# Reading a nanobody interface with a VRR-NUC domain protein

The target is a VRR-NUC domain-containing protein from Phascolarctobacterium faecium: MERTEKDVERYLCKRVKELGGKAYKFVSPGNAGVPDRVIIIPVQTDLGIGLTYFAEVKKPGELPRPLQKVVMRQMAHKGANVFTVATYEDVDDACEDMKKDRRDIEVAVRYAEKRGVL

The starting binder is a nanobody: QVQLVESGGGLVQPGGSLRLSCAASGSTFSDNDYGWYRQAPGKQRELVAHIDDEGYTEYADSVKGRFTISRDNAKNTVYLQMNSLKPEDTAVYYCNEAKWKKNKSGGYRRDRGPSWGQGTQVTVSS

Computed backbone of the complex, before any changes:
């Protein structure tokens, strides 16, 4: 059974929700090529900090179009966390990356709080 | 550890040409995007040209038709051919590498931010 873009997107939203986050539809009127979803992942610290990602969703076998690549690369150059997913495995790998990012930030913030710098 | 070394800058008269080179040392050159940015005194750094891993290019409006970015994956080198130079092109030019890990589907997986070279001065004056 072949998976559709909607299947991959639904799986992404499900896995993000399991992380305690949410994947919102992202639109930027007048700016073609932006990613499909903005993802917010909470970070458990006293600072109210979260992690933000932008995800482009493709059906299996499909890659970002040239304009989408340009836009995503410009966003990443400005510091945005961007990625693409086309399979359930891509989604699982991205979620592992987001979990690692969250752990790294939580450790760093707690260390800084312990030292009295925050 | 990636290192980016720019060369080819110098003093040139208006209407002249220069070719900038950026030698990248790293194991994954062909997977990465490269760009040329410039910064004039008192101004913010701006994108001049960008080339992705598949050879797709983009240019700032101010340089379209005059500048050409290219890459040679065999030599791990990115070039900026600058023709019809104008005094307003005077700036320090920086090479930039944006690392993009590929996921298993050939798409993009998040990685660390970009790397920058030390820059090369281009001066266009009569």

The site spans a target helix carrying Arg73, Ala76 and His77, a strand from Val82 to Val85, and an acidic helix carrying Asp90, Asp93, Asp97 and Asp101. Numbering runs sequentially along each chain, without an antibody scheme. All structures and binding effects here come from computation, not measurement.

## N103Y+R110Y

In the binder's CDR3 loop, Asn103 hydrogen-bonds to the backbone of target Thr84, while Arg110 rests on target Asn81 and pairs with Asp101. Does making both tyrosine help or hurt?

It helps greatly, by prediction. The pose shifts, and Tyr103 lies against target Phe83, Val85, Asp90, Asp93 and Ala94, hydrogen-bonding to Asp97. Tyr110 meets target Arg73 and Ala76 and pairs backbones with Val82. A ring filling the space between strand and helix plausibly contributes, though neither substitution is isolated. This variant becomes the current lead.

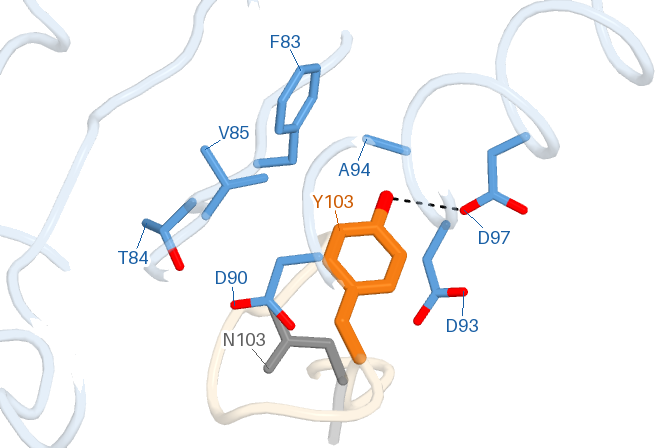
N103Y, with the old side chain gray, the new one orange and target residues, including Phe83, Val85 and Asp97, blue. Throughout, dashed lines are the polar contacts of just the one model drawn; the text goes by what most predictions agree on, which may be fewer bonds.

## Y103N+Y108V

Binder Tyr103 spans that strand and helix, while Tyr108 touches target Pro64 and bonds through its backbone to Thr84. With asparagine and valine in their places, does binding go up, go down or stay flat?

Predicted binding goes far down, and the model cannot place the binder reliably. Losing the ring at 103 is a reasonable suspect, but valine may share the blame.

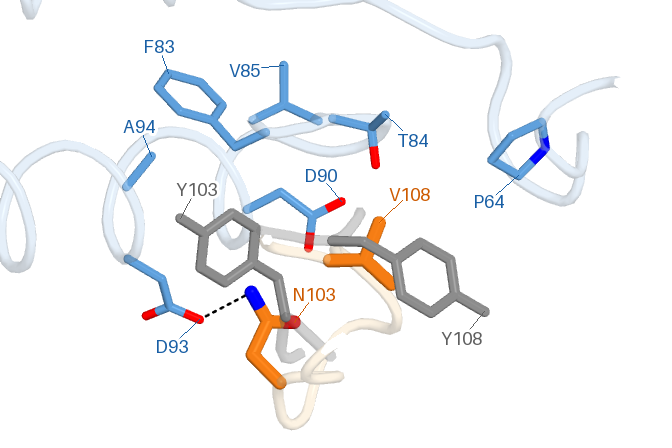
Y103N+Y108V beside target Pro64, Phe83, Thr84 and Asp90.

## Y108N+R112T

Binder Tyr108 leans on target Pro64, and Arg112, also in CDR3, only grazes target Ala76. What happens with smaller polar residues at both?

Binding is expected to stay about level, so the current lead stands. Asn108 loses Pro64 but still pairs backbones with target Thr84, and Thr112 settles against Ala76. Either the ring at 108 matters little, or a loss and a gain cancel.

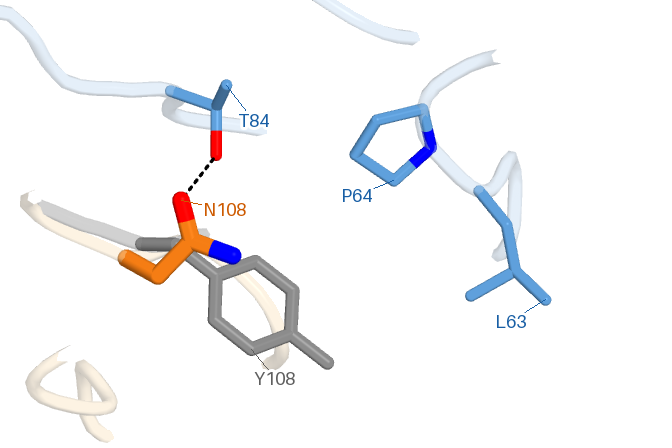
Y108N near target Leu63, Pro64 and Thr84.

## Y108L+R112I

Take the same binder residues, Tyr108 on target Pro64 and Arg112 at the edge of target Ala76. Is binding lost when both become aliphatic?

No, the prediction is a gain, and this becomes the current lead. Leu108 keeps the contacts with target Pro64 and Thr84, Ile112 lies against target Ala76 and His77, and binder Tyr103 now also presses on target Asp97. A compact nonpolar group probably suits the surface around Ala76 better than a long charged one, though leucine may contribute too.

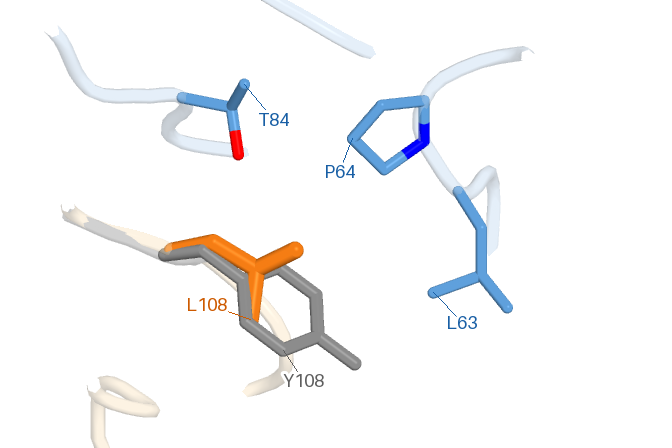
Y108L near target Leu63, Pro64 and Thr84.

## K101N+Y103H

Binder Lys101 in CDR3 forms a salt bridge with target Asp97, which is also the hydrogen-bond partner of binder Tyr103. Do asparagine and histidine help or hurt?

They hurt badly in the model, which finds no dependable pose. Asparagine lacks the charge and histidine lacks tyrosine's reach, so together they may release the acidic helix.

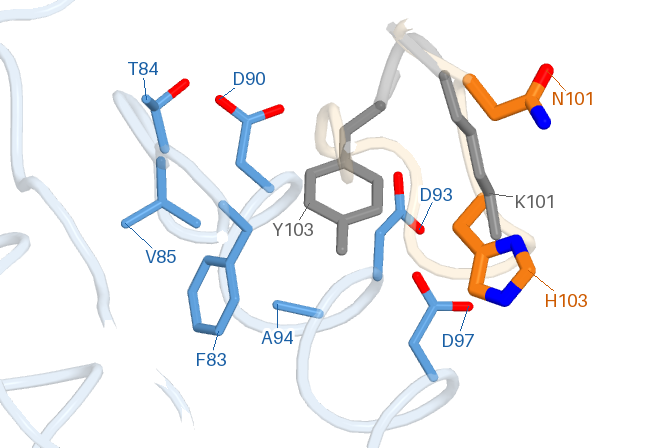
K101N+Y103H laid onto the earlier design's pose, near target Phe83, Asp93 and Asp97.

## Y103A+Y110R

Binder Tyr103 covers target Phe83 and the acidic helix, while Tyr110 lies on target Arg73 and Ala76. Up, down or flat with alanine at 103 and arginine back at 110?

Sharply down, the computation says, with no trustworthy placement. Alanine would leave the ring's space empty, and arginine could put a like charge beside Arg73. Either might account for the drop.

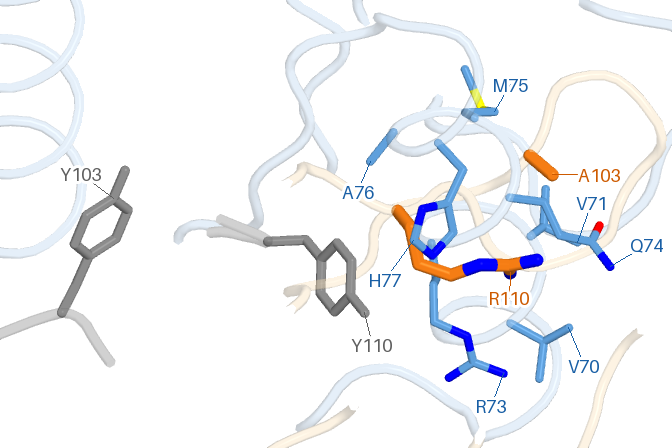
Y103A+Y110R laid onto the earlier design's pose, with target Arg73, Ala76 and His77.

## S105K+Y110I

Binder Ser105 in CDR3 touches target Thr87 and bonds through its backbone to Asp90. Binder Tyr110 sits on target Arg73 and Ala76. What becomes of binding with lysine and isoleucine there?

Predicted binding deteriorates severely. Yet both positions keep their partners, Lys105 adds target Glu89, and binder Asp33 gains a salt bridge to Arg73. The contacts do not explain this result.

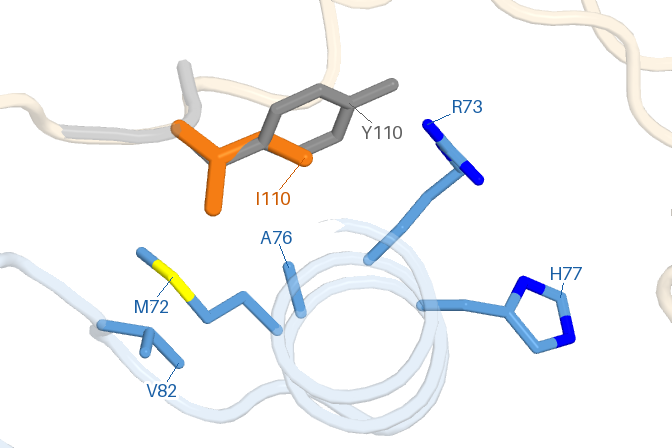
Y110I beside target Arg73, Ala76 and Val82.

## Y56S+S105G

Binder Tyr56 in CDR2 rests on target Val70, and binder Ser105 on target Thr87. Is binding lost when both shrink?

No, it is predicted to be roughly preserved, and the current lead stays. Those side-chain contacts vanish, but Gly105 keeps the backbone bond to target Asp90, and binder Gly106 gains one. A more flexible turn may offset the lost packing.

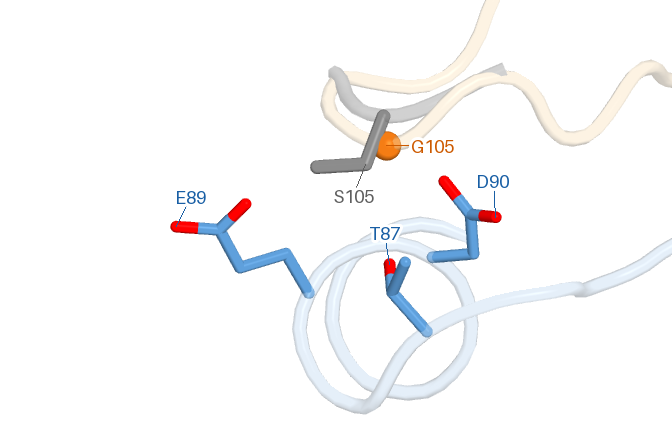
S105G near target Thr87, Glu89 and Asp90.

## E58D+I112W

Binder Glu58 in CDR2 forms a salt bridge with target Arg73 and a hydrogen bond with Gln74. Binder Ile112 covers target Ala76 and His77. Does shortening one and enlarging the other help or hurt?

It hurts modelled binding a great deal. Asp58 loses the bridge and scarcely reaches Gln74, and Trp112 only skims its partners, although binder Asp33 picks up Arg73. Aspartate seems too short and tryptophan too bulky, but their effects cannot be separated.

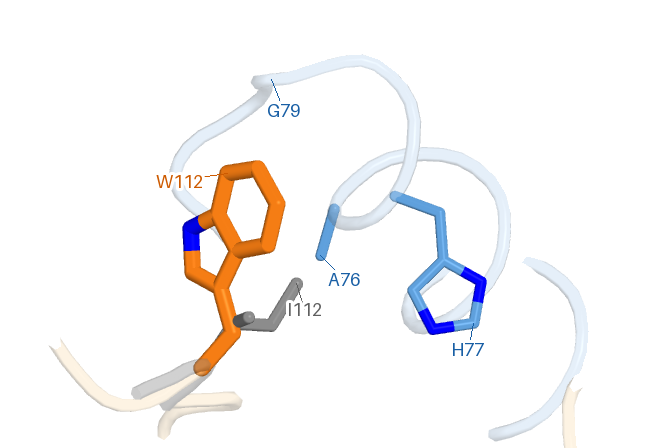
I112W beside target Ala76, His77 and Gly79.

## Y56S+G107S

Binder Tyr56 touches target Val70, and Gly107 in CDR3 offers its backbone to target Asp90. With serine at both, is binding up, down or flat?

Far down, by prediction. Ser107 touches target Thr84 and hydrogen-bonds to Asp90 and the Ala86 backbone. However, binder Tyr103 leaves target Phe83, and binder Asp52 loses target Arg73. Since Y56S is tolerated alongside S105G, the likelier cause is a side chain at 107 displacing the loop.

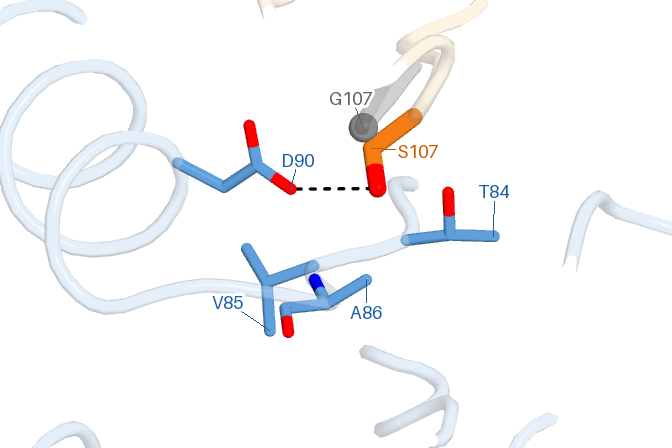
G107S among target Thr84, Val85, Ala86 and Asp90.

## R109G+Y110N

Binder Arg109 lies on target Phe83, hydrogen-bonds to Asn81 and bridges Asp97 and Asp101. Its neighbor Tyr110 covers target Arg73 and Ala76. What happens with glycine and asparagine instead?

Computed binding falls steeply, and no convincing complex emerges. Removing charge and packing together probably unseats this stretch of CDR3 from the target strand.

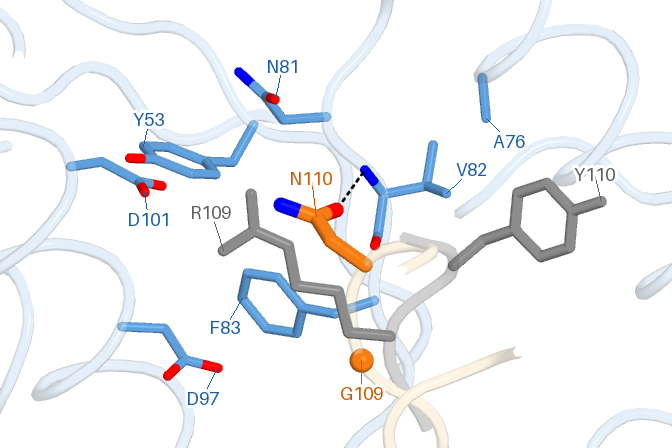
R109G+Y110N with target Ala76, Phe83, Asp97 and Asp101.

## L108I+I112V

Binder Leu108 touches target Pro64, and Ile112 touches target Ala76 and His77. Is binding lost with two conservative substitutions?

Yes, predicted binding declines. Both positions keep their partners, while binder Tyr110 gains target His77 and binder Tyr103 stops pressing on target Asp97. Altered branching or lost volume may loosen the fit, but the contacts give no clear reason.

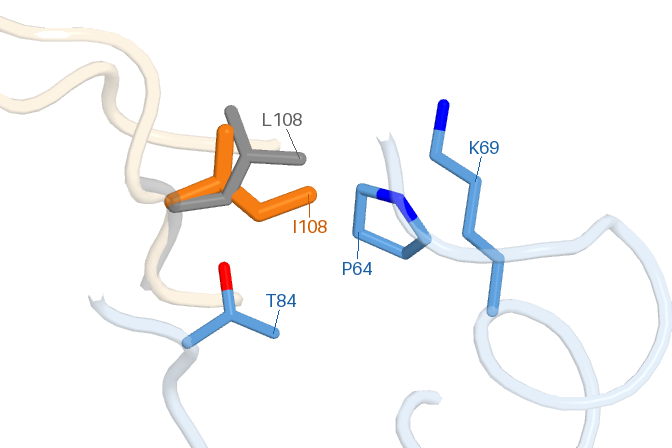
L108I near target Pro64, Lys69 and Thr84.

## D52A+S105G

Binder Asp52 in CDR2 forms a salt bridge with target Arg73, and Ser105 touches target Thr87. Does trimming both help or hurt?

It helps in the model, and this variant becomes the current lead. Ala52 hardly reaches Arg73, but binder Asp33 and Glu54 now pair with that arginine and binder Trp100 lies against it. Gly105 still bonds to target Asp90, while hydrogen bonds from binder Tyr37 to target His77 and binder Glu58 to target Gln74 disappear. S105G brings no net gain with Y56S, so the rearrangement around Arg73 may be responsible, though D52A is never tested alone.

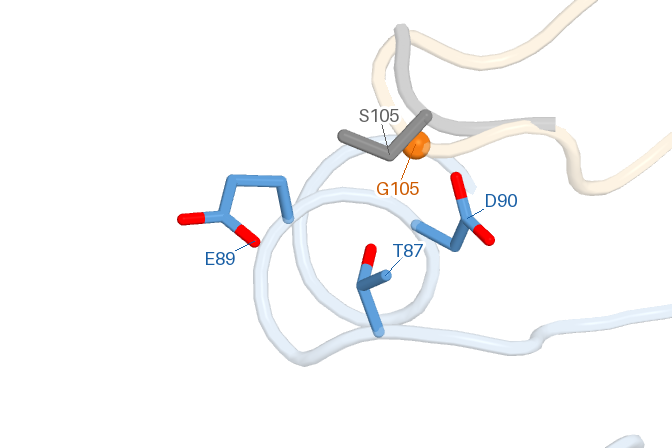
S105G beside target Thr87, Glu89 and Asp90.

## L108V+R109I

Binder Leu108 meets target Pro64, while Arg109 meets target Phe83, Asp97 and Asp101. Up, down or flat with valine and isoleucine?

Down, as computed. Val108 keeps its contacts and adds packing on target Thr84, but Ile109 retains only Phe83. Binder Lys101 also loses its bridge to Asp97. Weaker charge pairing with the acidic helix is the likely cost.

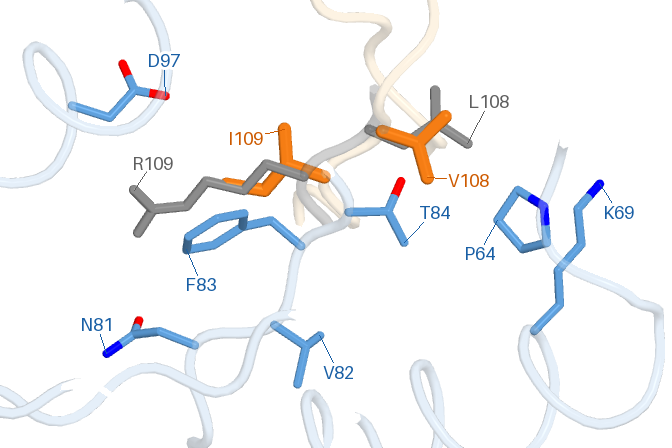
L108V+R109I with target Pro64, Phe83, Thr84 and Asp97.

## Y103E+G106S

Binder Tyr103 lies between target Phe83 and the acidic helix, and the backbone of binder Gly106 bonds to target Asp90. What happens with glutamate and serine there?

Binding is predicted to deteriorate greatly. Glu103 merely brushes target Asp93, Ser106 sits against target Asp97, and binder Trp100 and Lys101 lose contacts. Repulsion between glutamate and the target's aspartates plausibly rearranges the loop, and losing glycine may add strain.

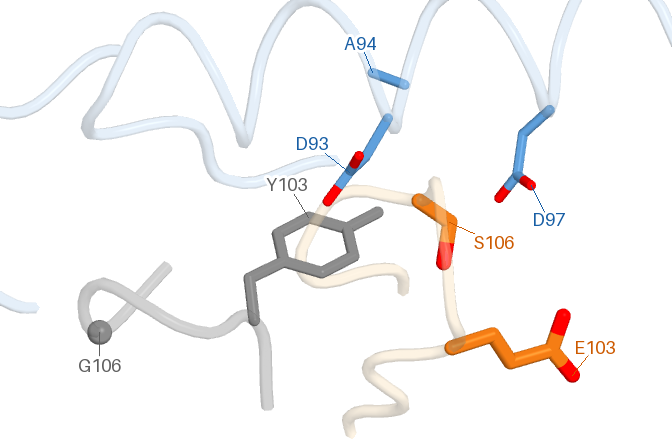
Y103E+G106S, with the old binder laid onto the new pose, near target Asp93, Ala94 and Asp97.

## What the target asks of a binder

The best design carries D52A+N103Y+S105G+Y108L+R110Y+R112I and is predicted to bind far better than the start, with a confidently modelled interface.

Its sequence is: QVQLVESGGGLVQPGGSLRLSCAASGSTFSDNDYGWYRQAPGKQRELVAHIADEGYTEYADSVKGRFTISRDNAKNTVYLQMNSLKPEDTAVYYCNEAKWKKYKGGGLRYDIGPSWGQGTQVTVSS

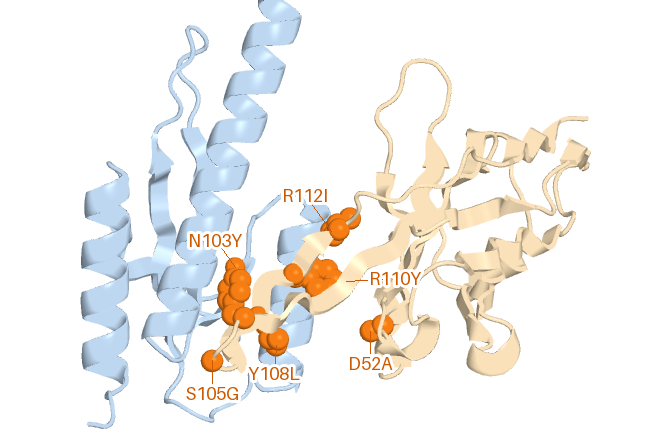
The whole final complex, with the target pale blue, the binder pale orange and side chains that differ from the start as orange spheres.

Because substitutions come in pairs, preferences at single positions are inferences. The predictions favor a CDR3 that pairs its backbone with the target strand at binder positions 108 and 110. They favor tyrosine at 103 between target Phe83 and the acidic helix, tyrosine at 110 against target Arg73 and Ala76, and midsized aliphatic side chains, leucine at 108 and isoleucine at 112.

They also favor complementary charge: binder Lys101, Lys104 and Arg109 face the target's aspartates, while binder Asp33, Asp53 and Glu54 surround target Arg73, with binder Trp100 packed alongside. Glycines at binder positions 105 to 107 present their backbones to target Asp90.

The changes to avoid, by these predictions, are replacing Tyr103 or Tyr110, removing the positive charge at 101 or 109, adding side chains at 106 or 107, and combining a shorter acid at 58 with a bulky ring at 112.